# Side-chain swaps in a minibinder for a four helix bundle protein

Our target was a four helix bundle protein from Ignavibacteria.

Target sequence: MRIESFSDIDSWKEARVFIKEIYKLTSHGKIEKDFGFKDQLQRVAVSIMSNIAEGFDSGSKKSFISFLNYAYRSATEVQSLLFIALDIDYISNEQFNTLTEKTNKIKNLIGGFIQYLKKSEYKPKN

Starting binder sequence: QSGLTAAQQFKVDLDKIEAQLQKDLSKSKSDKDLDKAQDKYVKDQKEAVKKKKEGLAAEAAAQ

The predicted pose of the binder on its target:
């Protein structure tokens, strides 16, 4: 697999789409009026994408893996926030299941990429 | 502070780019606006990477 930019990374592409879903979700309903929760969910979702991109451009494999671990942790935090949103009726069971599946896909792609980097002679492009 | 290394300036630039992305996404009213905000983020990070590479080269030449 040839990666020339952070925008070629599969987990980054999935995170970009997921961020759009989160901003659409949080622009309506009960969530929209809970500014603190909305802000936290939005910021953590963005951090998944930004950590992947920053890691790619960090200049070393070790640093890249460290940022990918941060992105993984951010995805886990999003999942925790989604449980809270379900429990307080901000989202439906259907929305919870869909968004959880999307975050699981992102986590799996990140985890697989970390394993790939650990086994490869990866050399940073930037 | 004007005394930042290229690496330190890169971190500052990325923090600003991420903050601007969050602001742009919050103001978005359509899928097109959301895409535009993220396209700007991509452009801005590529520009920040170019700036970092130039700064690192200048630092190396000064050795």
């Amino acid at each position: 697999m040839r990666i020339e930019s952070f925008s070629d990374i599969d987990s980054w592409k999935e995170a970009r789409v997921f961020i759009k879903e989160i901003y659409k979700l949080t622009s309506h309903g009960k969530i929209e009026k809970d500014f603190g929760f909305k802000d936290q969910l939005q910021r953590v979702a963005v951090s998944i994408m930004s950590n992947i991109a920053e890691g790619f451009d960090s200049g070393s494999k070790k640093s890249f893996i460290s940022f990918l671990n941060y992105a993984y942790r951010s995805a886990t935090e999003v999942q925790s926030l989604l449980f809270i949103a379900l429990d307080i009726d901000y989202i439906s069971n259907e929305q919870f299941n869909t968004l959880t599946e999307k975050t699981n896909k992102i986590k799996n792609l990140i985890g697989g990429f970390i394993q790939y980097l650990k086994k490869s002679e990866y050399k940073p492009k930037n | 502070q004007s005394g930042l290394t290229a690496a330190q300036q890169f971190k500052v630039d990325l923090d600003k780019i991420e903050a601007q992305l969050q602001k742009d996404l919050s103001k978005s009213k359509s899928d097109k606006d959301l895409d535009k905000a993220q396209d700007k983020y991509v452009k801005d990070q590529k520009e920040a990477v170019k700036k970092k590479k130039e700064g690192l080269a200048a630092e190396a030449a000064a050795q």

None of these binders was made or tested, so every structure and outcome here is a computed prediction.

## 1. L34I

The short version for our first swap, L34I: likely far worse binding. On the binder's second helix, Leu34 had rested against the target's Lys20 and Lys24, while isoleucine reached only Lys20. Isoleucine branches closer to the backbone, which may have kept it from spanning both lysines. The starting design remained the template, meaning the best design so far.

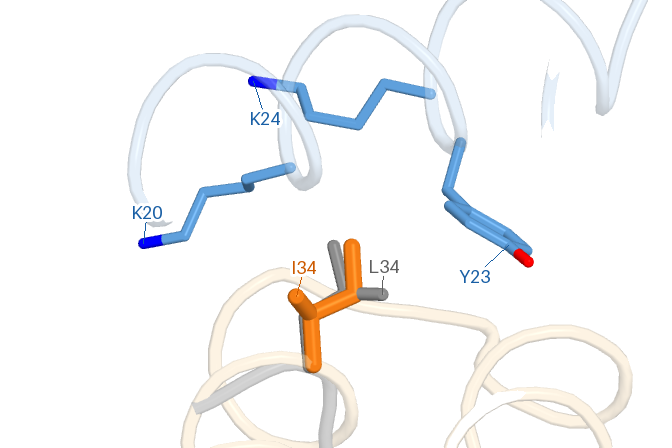
L34I beside target Lys20, Tyr23 and Lys24, with the old side chain gray, the new one orange and target residues blue. Here and below, any dashes link polar atoms that lie close in one sampled model; the text follows the consensus of the predictions, so the two can differ.

## 2. Q22M and K52H

With Q22M and K52H, predicted binding came out weaker than for the template. On the first helix, Met22 kept target Val46 and added Gln42 and Arg43. But His52 dropped lysine's hydrogen bond to the backbone of target Asp57, and binder Phe10, Lys11 and Val49 each lost a contact. Those losses perhaps outweighed the new packing.

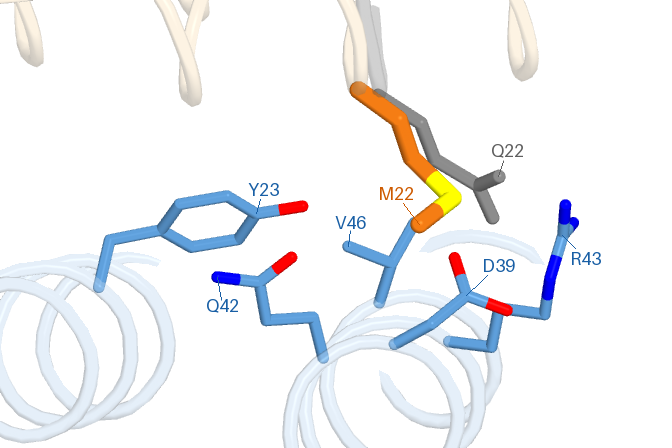
Q22M beside target Tyr23, Asp39, Gln42, Arg43 and Val46.

## 3. S26I and Q38N

With S26I and Q38N, this candidate was predicted to grip the target far worse, and it could not be placed reliably. Binder Ser26 had only grazed the target, whereas Gln38 had leaned on target Arg16 and hydrogen-bonded to its backbone. The shorter asparagine may have fallen out of reach, though either swap could have been responsible.

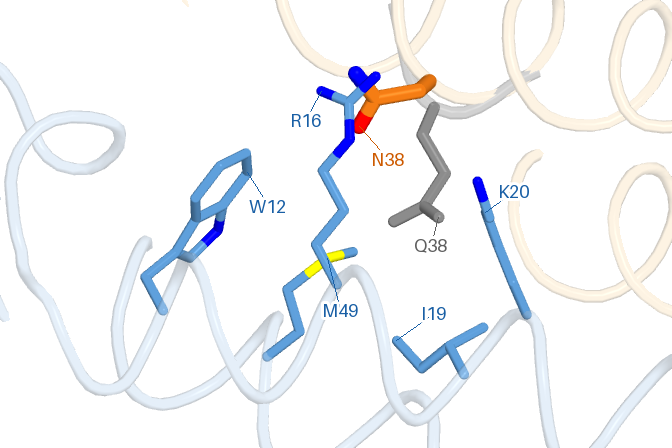
Q38N, laid onto the template's pose, beside target Trp12, Arg16, Ile19, Lys20 and Met49.

## 4. L21M and Q45L

For L21M with Q45L, the computed binding outlook was strongly negative. Binder Met21 settled more fully against target Val46 and Met49. On the second helix, however, Leu45 kept only target Phe6, giving up glutamine's hydrogen bonds to Asp57 and the Ala53 backbone. A hydrocarbon side chain cannot replace such bonds, which may explain part of the drop.

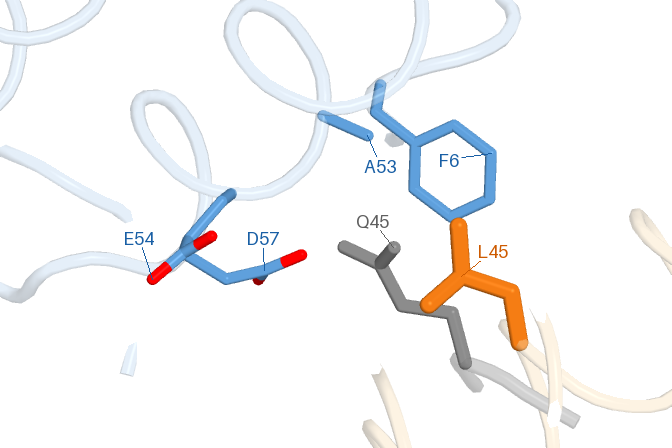
Q45L beside target Phe6, Ala53, Glu54 and Asp57.

## 5. L21V and Q22E

Once L21V and Q22E were introduced, the modelled interaction strengthened, and both entered the template. Their own contacts did not explain it: Val21 still brushed target Val46 and Met49, and Glu22 still lay against Val46. Elsewhere, binder Leu25 gained target Ile19, and binder Tyr41 gained target Phe6 and Ala53, so the helices may have seated more snugly.

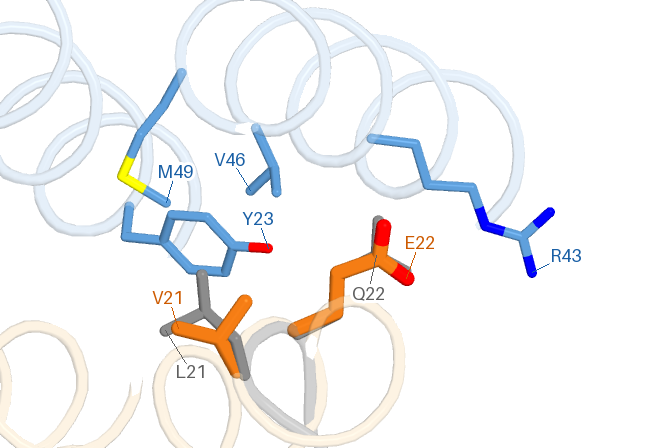
Q22E and L21V beside target Tyr23, Arg43, Val46 and Met49.

## 6. L25Q and K52R

The short version for L25Q with K52R: likely far worse binding, with no dependable placement. Binder Leu25 had covered target Ile19 and Tyr23, a greasy patch that presumably suited a polar amide poorly. Arginine might also have disturbed the bond from binder Lys52 to the backbone of target Asp57.

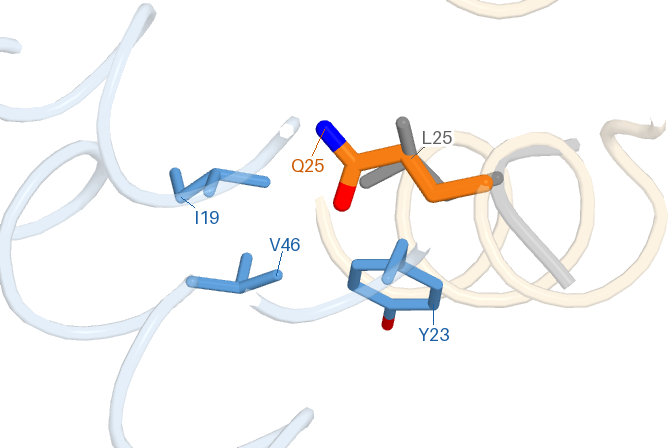
L25Q, laid onto the template's pose, beside target Ile19, Tyr23 and Val46.

## 7. E22L and V42N

With E22L and V42N, predicted binding came out far weaker than for the template, and the binder's position was uncertain. Its Glu22 had touched target Val46, while its Val42 had nestled against target Phe6 and Trp12. Burying asparagine beside those rings could have cost it water without supplying good replacement hydrogen bonds.

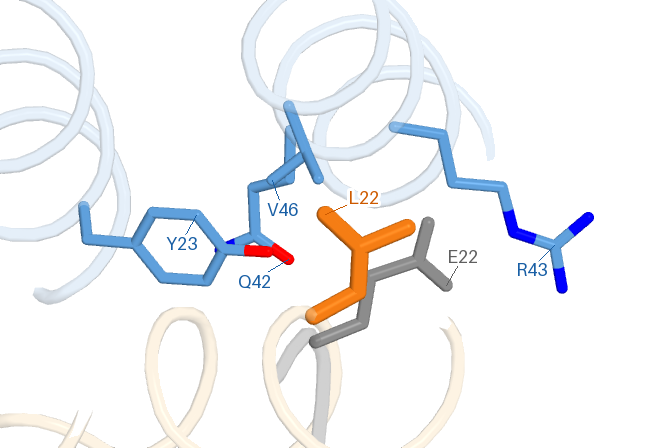
E22L, laid onto the template's pose, beside target Tyr23, Gln42, Arg43 and Val46.

## 8. E18K

With E18K, the binder was expected to grip the target better, and this candidate became the template. On the first helix, Glu18 had touched and hydrogen-bonded to target Ser50. Lysine lay along both Val46 and Ser50 and bonded to Ser47 instead. Its long carbon stem and polar tip apparently suited this mixed stretch of the target.

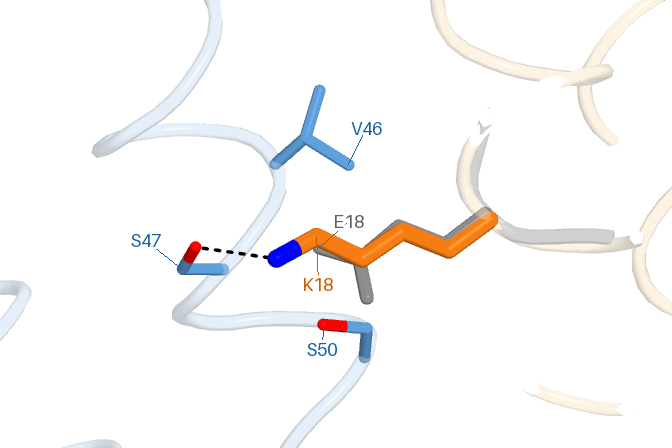
E18K beside target Val46, Ser47 and Ser50.

## 9. E22K and D35P

For E22K with D35P, the predicted binding outlook was sharply negative, and no trustworthy complex emerged. Binder Glu22 had been resting on target Arg43 and Val46, so lysine may have met charge repulsion from the arginine. Proline removed the acid that paired with target Lys20 and may also have distorted the binder's second helix.

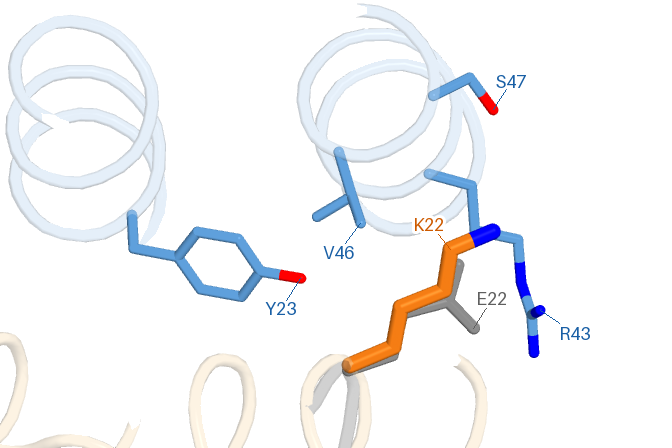
E22K, laid onto the template's pose, beside target Tyr23, Arg43, Val46 and Ser47.

## 10. Q38F and Q45F

Once Q38F and Q45F were introduced, the modelled interaction stayed about as strong, and neither was kept. Both binder positions lost their hydrogen bonds, but Phe38 spread from target Arg16 onto Ile19, Lys20 and Met49, and Phe45 covered target Phe6, Ala53, Glu54 and Asp57. Broader packing plausibly paid for the missing bonds.

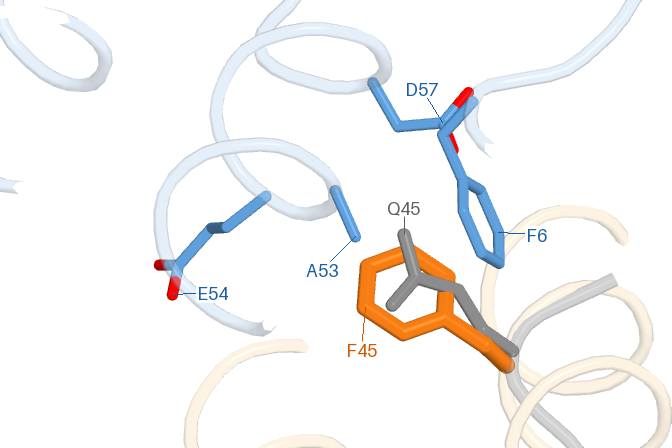
Q45F beside target Phe6, Ala53, Glu54 and Asp57.

## 11. F10R and Q45W

The short version for F10R with Q45W: likely far worse binding. Arg10 added a hydrogen bond to the backbone of target Asp57, and Trp45 kept a bond to Asp57 while losing the one to Ala53. Meanwhile, binder Leu14 lost target Glu54, and binder Tyr41 lost target Phe6 and Ala53. Perhaps the new side chains crowded their neighbours away.

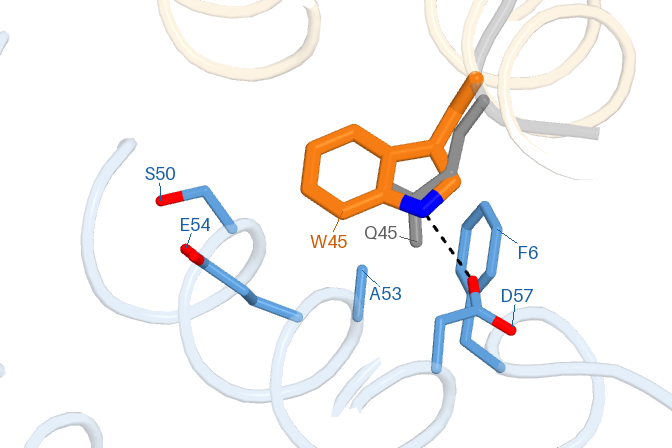
Q45W beside target Phe6, Ser50, Ala53, Glu54 and Asp57.

## 12. E22L

With E22L alone, predicted binding came out about equal, and the template stood. Leucine lay on target Arg43 and Val46 just as glutamate had, so the negative charge seemed dispensable. That pointed to V42N as the likelier trouble in candidate 7, although the template had changed since then.

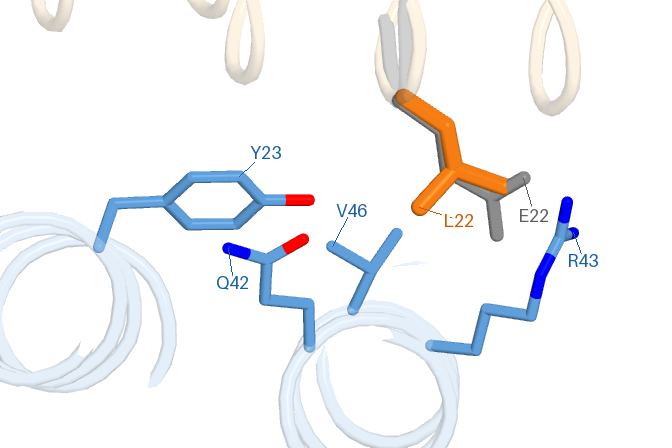
E22L beside target Tyr23, Gln42, Arg43 and Val46.

## 13. E22L and Q45H

With E22L and Q45H, the binder was predicted to grip better, and both swaps joined the template. Leu22 again touched target Arg43 and Val46. Since it had made little difference alone, histidine likely supplied the gain, at least in this pairing. His45 retained the packing against target Phe6 and Ala53 and the hydrogen bond to Asp57, but lost the bond to the Ala53 backbone. A compact polar ring may have fitted better, though the contacts alone did not show why.

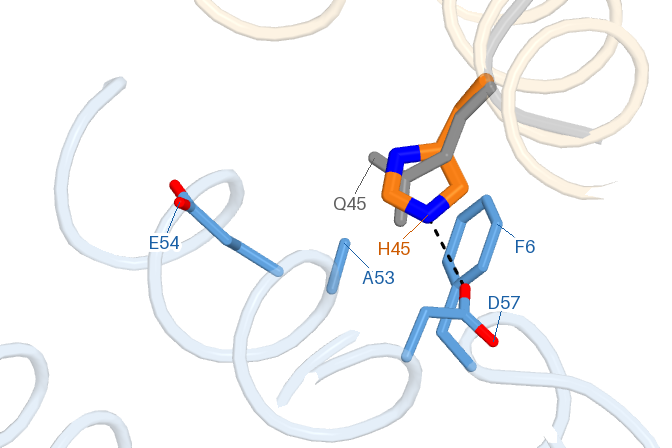
Q45H beside target Phe6, Ala53, Glu54 and Asp57.

## 14. D35N

For D35N, the binding outlook was likely neutral, and the swap was not carried forward. Binder Asp35 had formed a salt bridge with target Lys20 and, through its own backbone, a hydrogen bond to target Arg16. Asparagine made just a hydrogen bond to Lys20. That may have sufficed because binder Asp31 still paired with the same lysine.

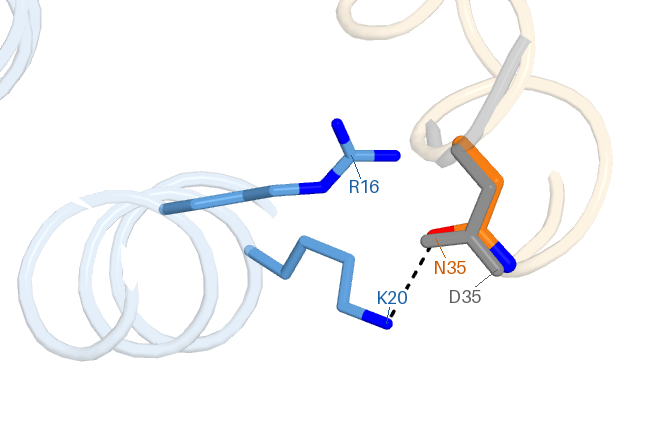
D35N beside target Arg16 and Lys20.

## 15. K18M and V49E

Once K18M and V49E were introduced, the computed interaction weakened greatly. Met18 kept lysine's packing on target Val46 and Ser50 but lost the bond to Ser47. Binder Val49 had touched target Asp57 and Asn126, whereas glutamate lost Asn126 and brought a negative charge close to Asp57. The missing bond and the repulsion could both have contributed.

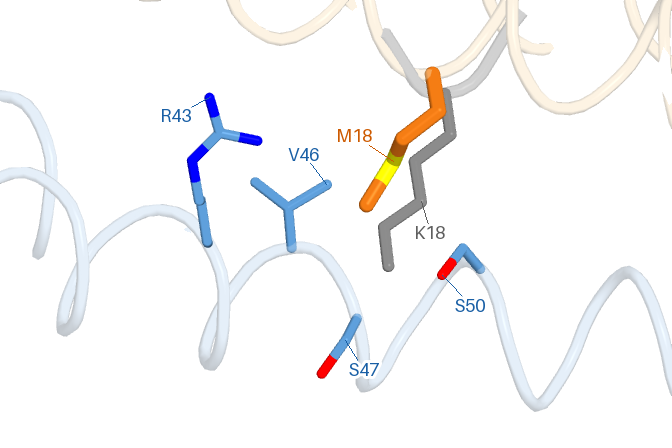
K18M beside target Arg43, Val46, Ser47 and Ser50.

## 16. K11E and D31N

The short version for K11E with D31N: likely far worse binding. Reversing the charge of binder Lys11 ended its salt bridge with target Glu54 and left no stable contact. Binder Asp31 had bridged target Lys20 and Lys24, while asparagine merely skimmed Lys24. Losing charge pairs on both helices probably hurt, but we could not separate their shares.

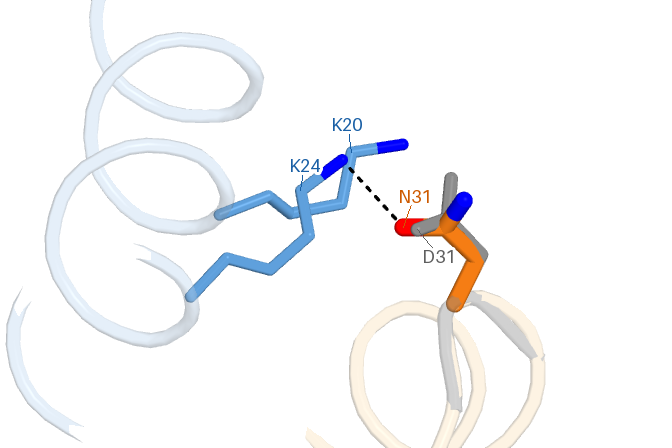
D31N beside target Lys20 and Lys24.

## What this target wants from a binder

The best design overall was candidate 13, carrying E18K, L21V, Q22L (by way of glutamate) and Q45H. It was predicted to bind far better than the start, with a confidently modelled interface.

Final binder sequence: QSGLTAAQQFKVDLDKIKAQVLKDLSKSKSDKDLDKAQDKYVKDHKEAVKKKKEGLAAEAAAQ

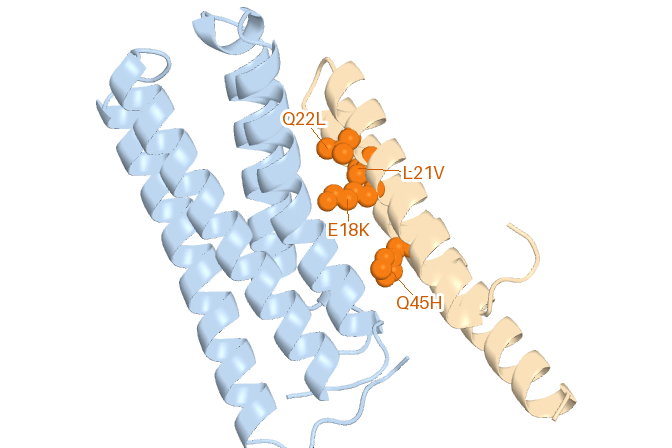
The final complex, with the target pale blue, the binder pale orange and side chains that differ from the start as orange spheres.

So what did the predictions favor? On the binder's first helix, they favored lysine at 18, lying across target Val46 and Ser50 to reach Ser47, and accepted either leucine or glutamate at 22. On the second, they favored histidine at 45, alongside Leu22, touching target Phe6 and Ala53 while bonding to Asp57.

The remaining lessons came mostly from paired swaps and were less certain. The favored designs kept hydrophobic binder residues against the target's rings, with Leu25 on Tyr23, Tyr41 on Phe6, and Val42 on Phe6 and Trp12. They also kept complementary charges, with binder Lys11 facing target Glu54, binder Asp31 facing target Lys20 and Lys24, and binder Asp39 joining Gln38 at target Arg16. The charge at binder position 35 appeared optional.

As for what to avoid in the binder, the predictions argued directly against isoleucine in place of Leu34. More tentatively, they disfavored polar amides at 25 or 42, a shorter side chain at 38, leucine or tryptophan at 45, proline at 35, an acid at 49, and breaking the salt bridges at 11 and 31.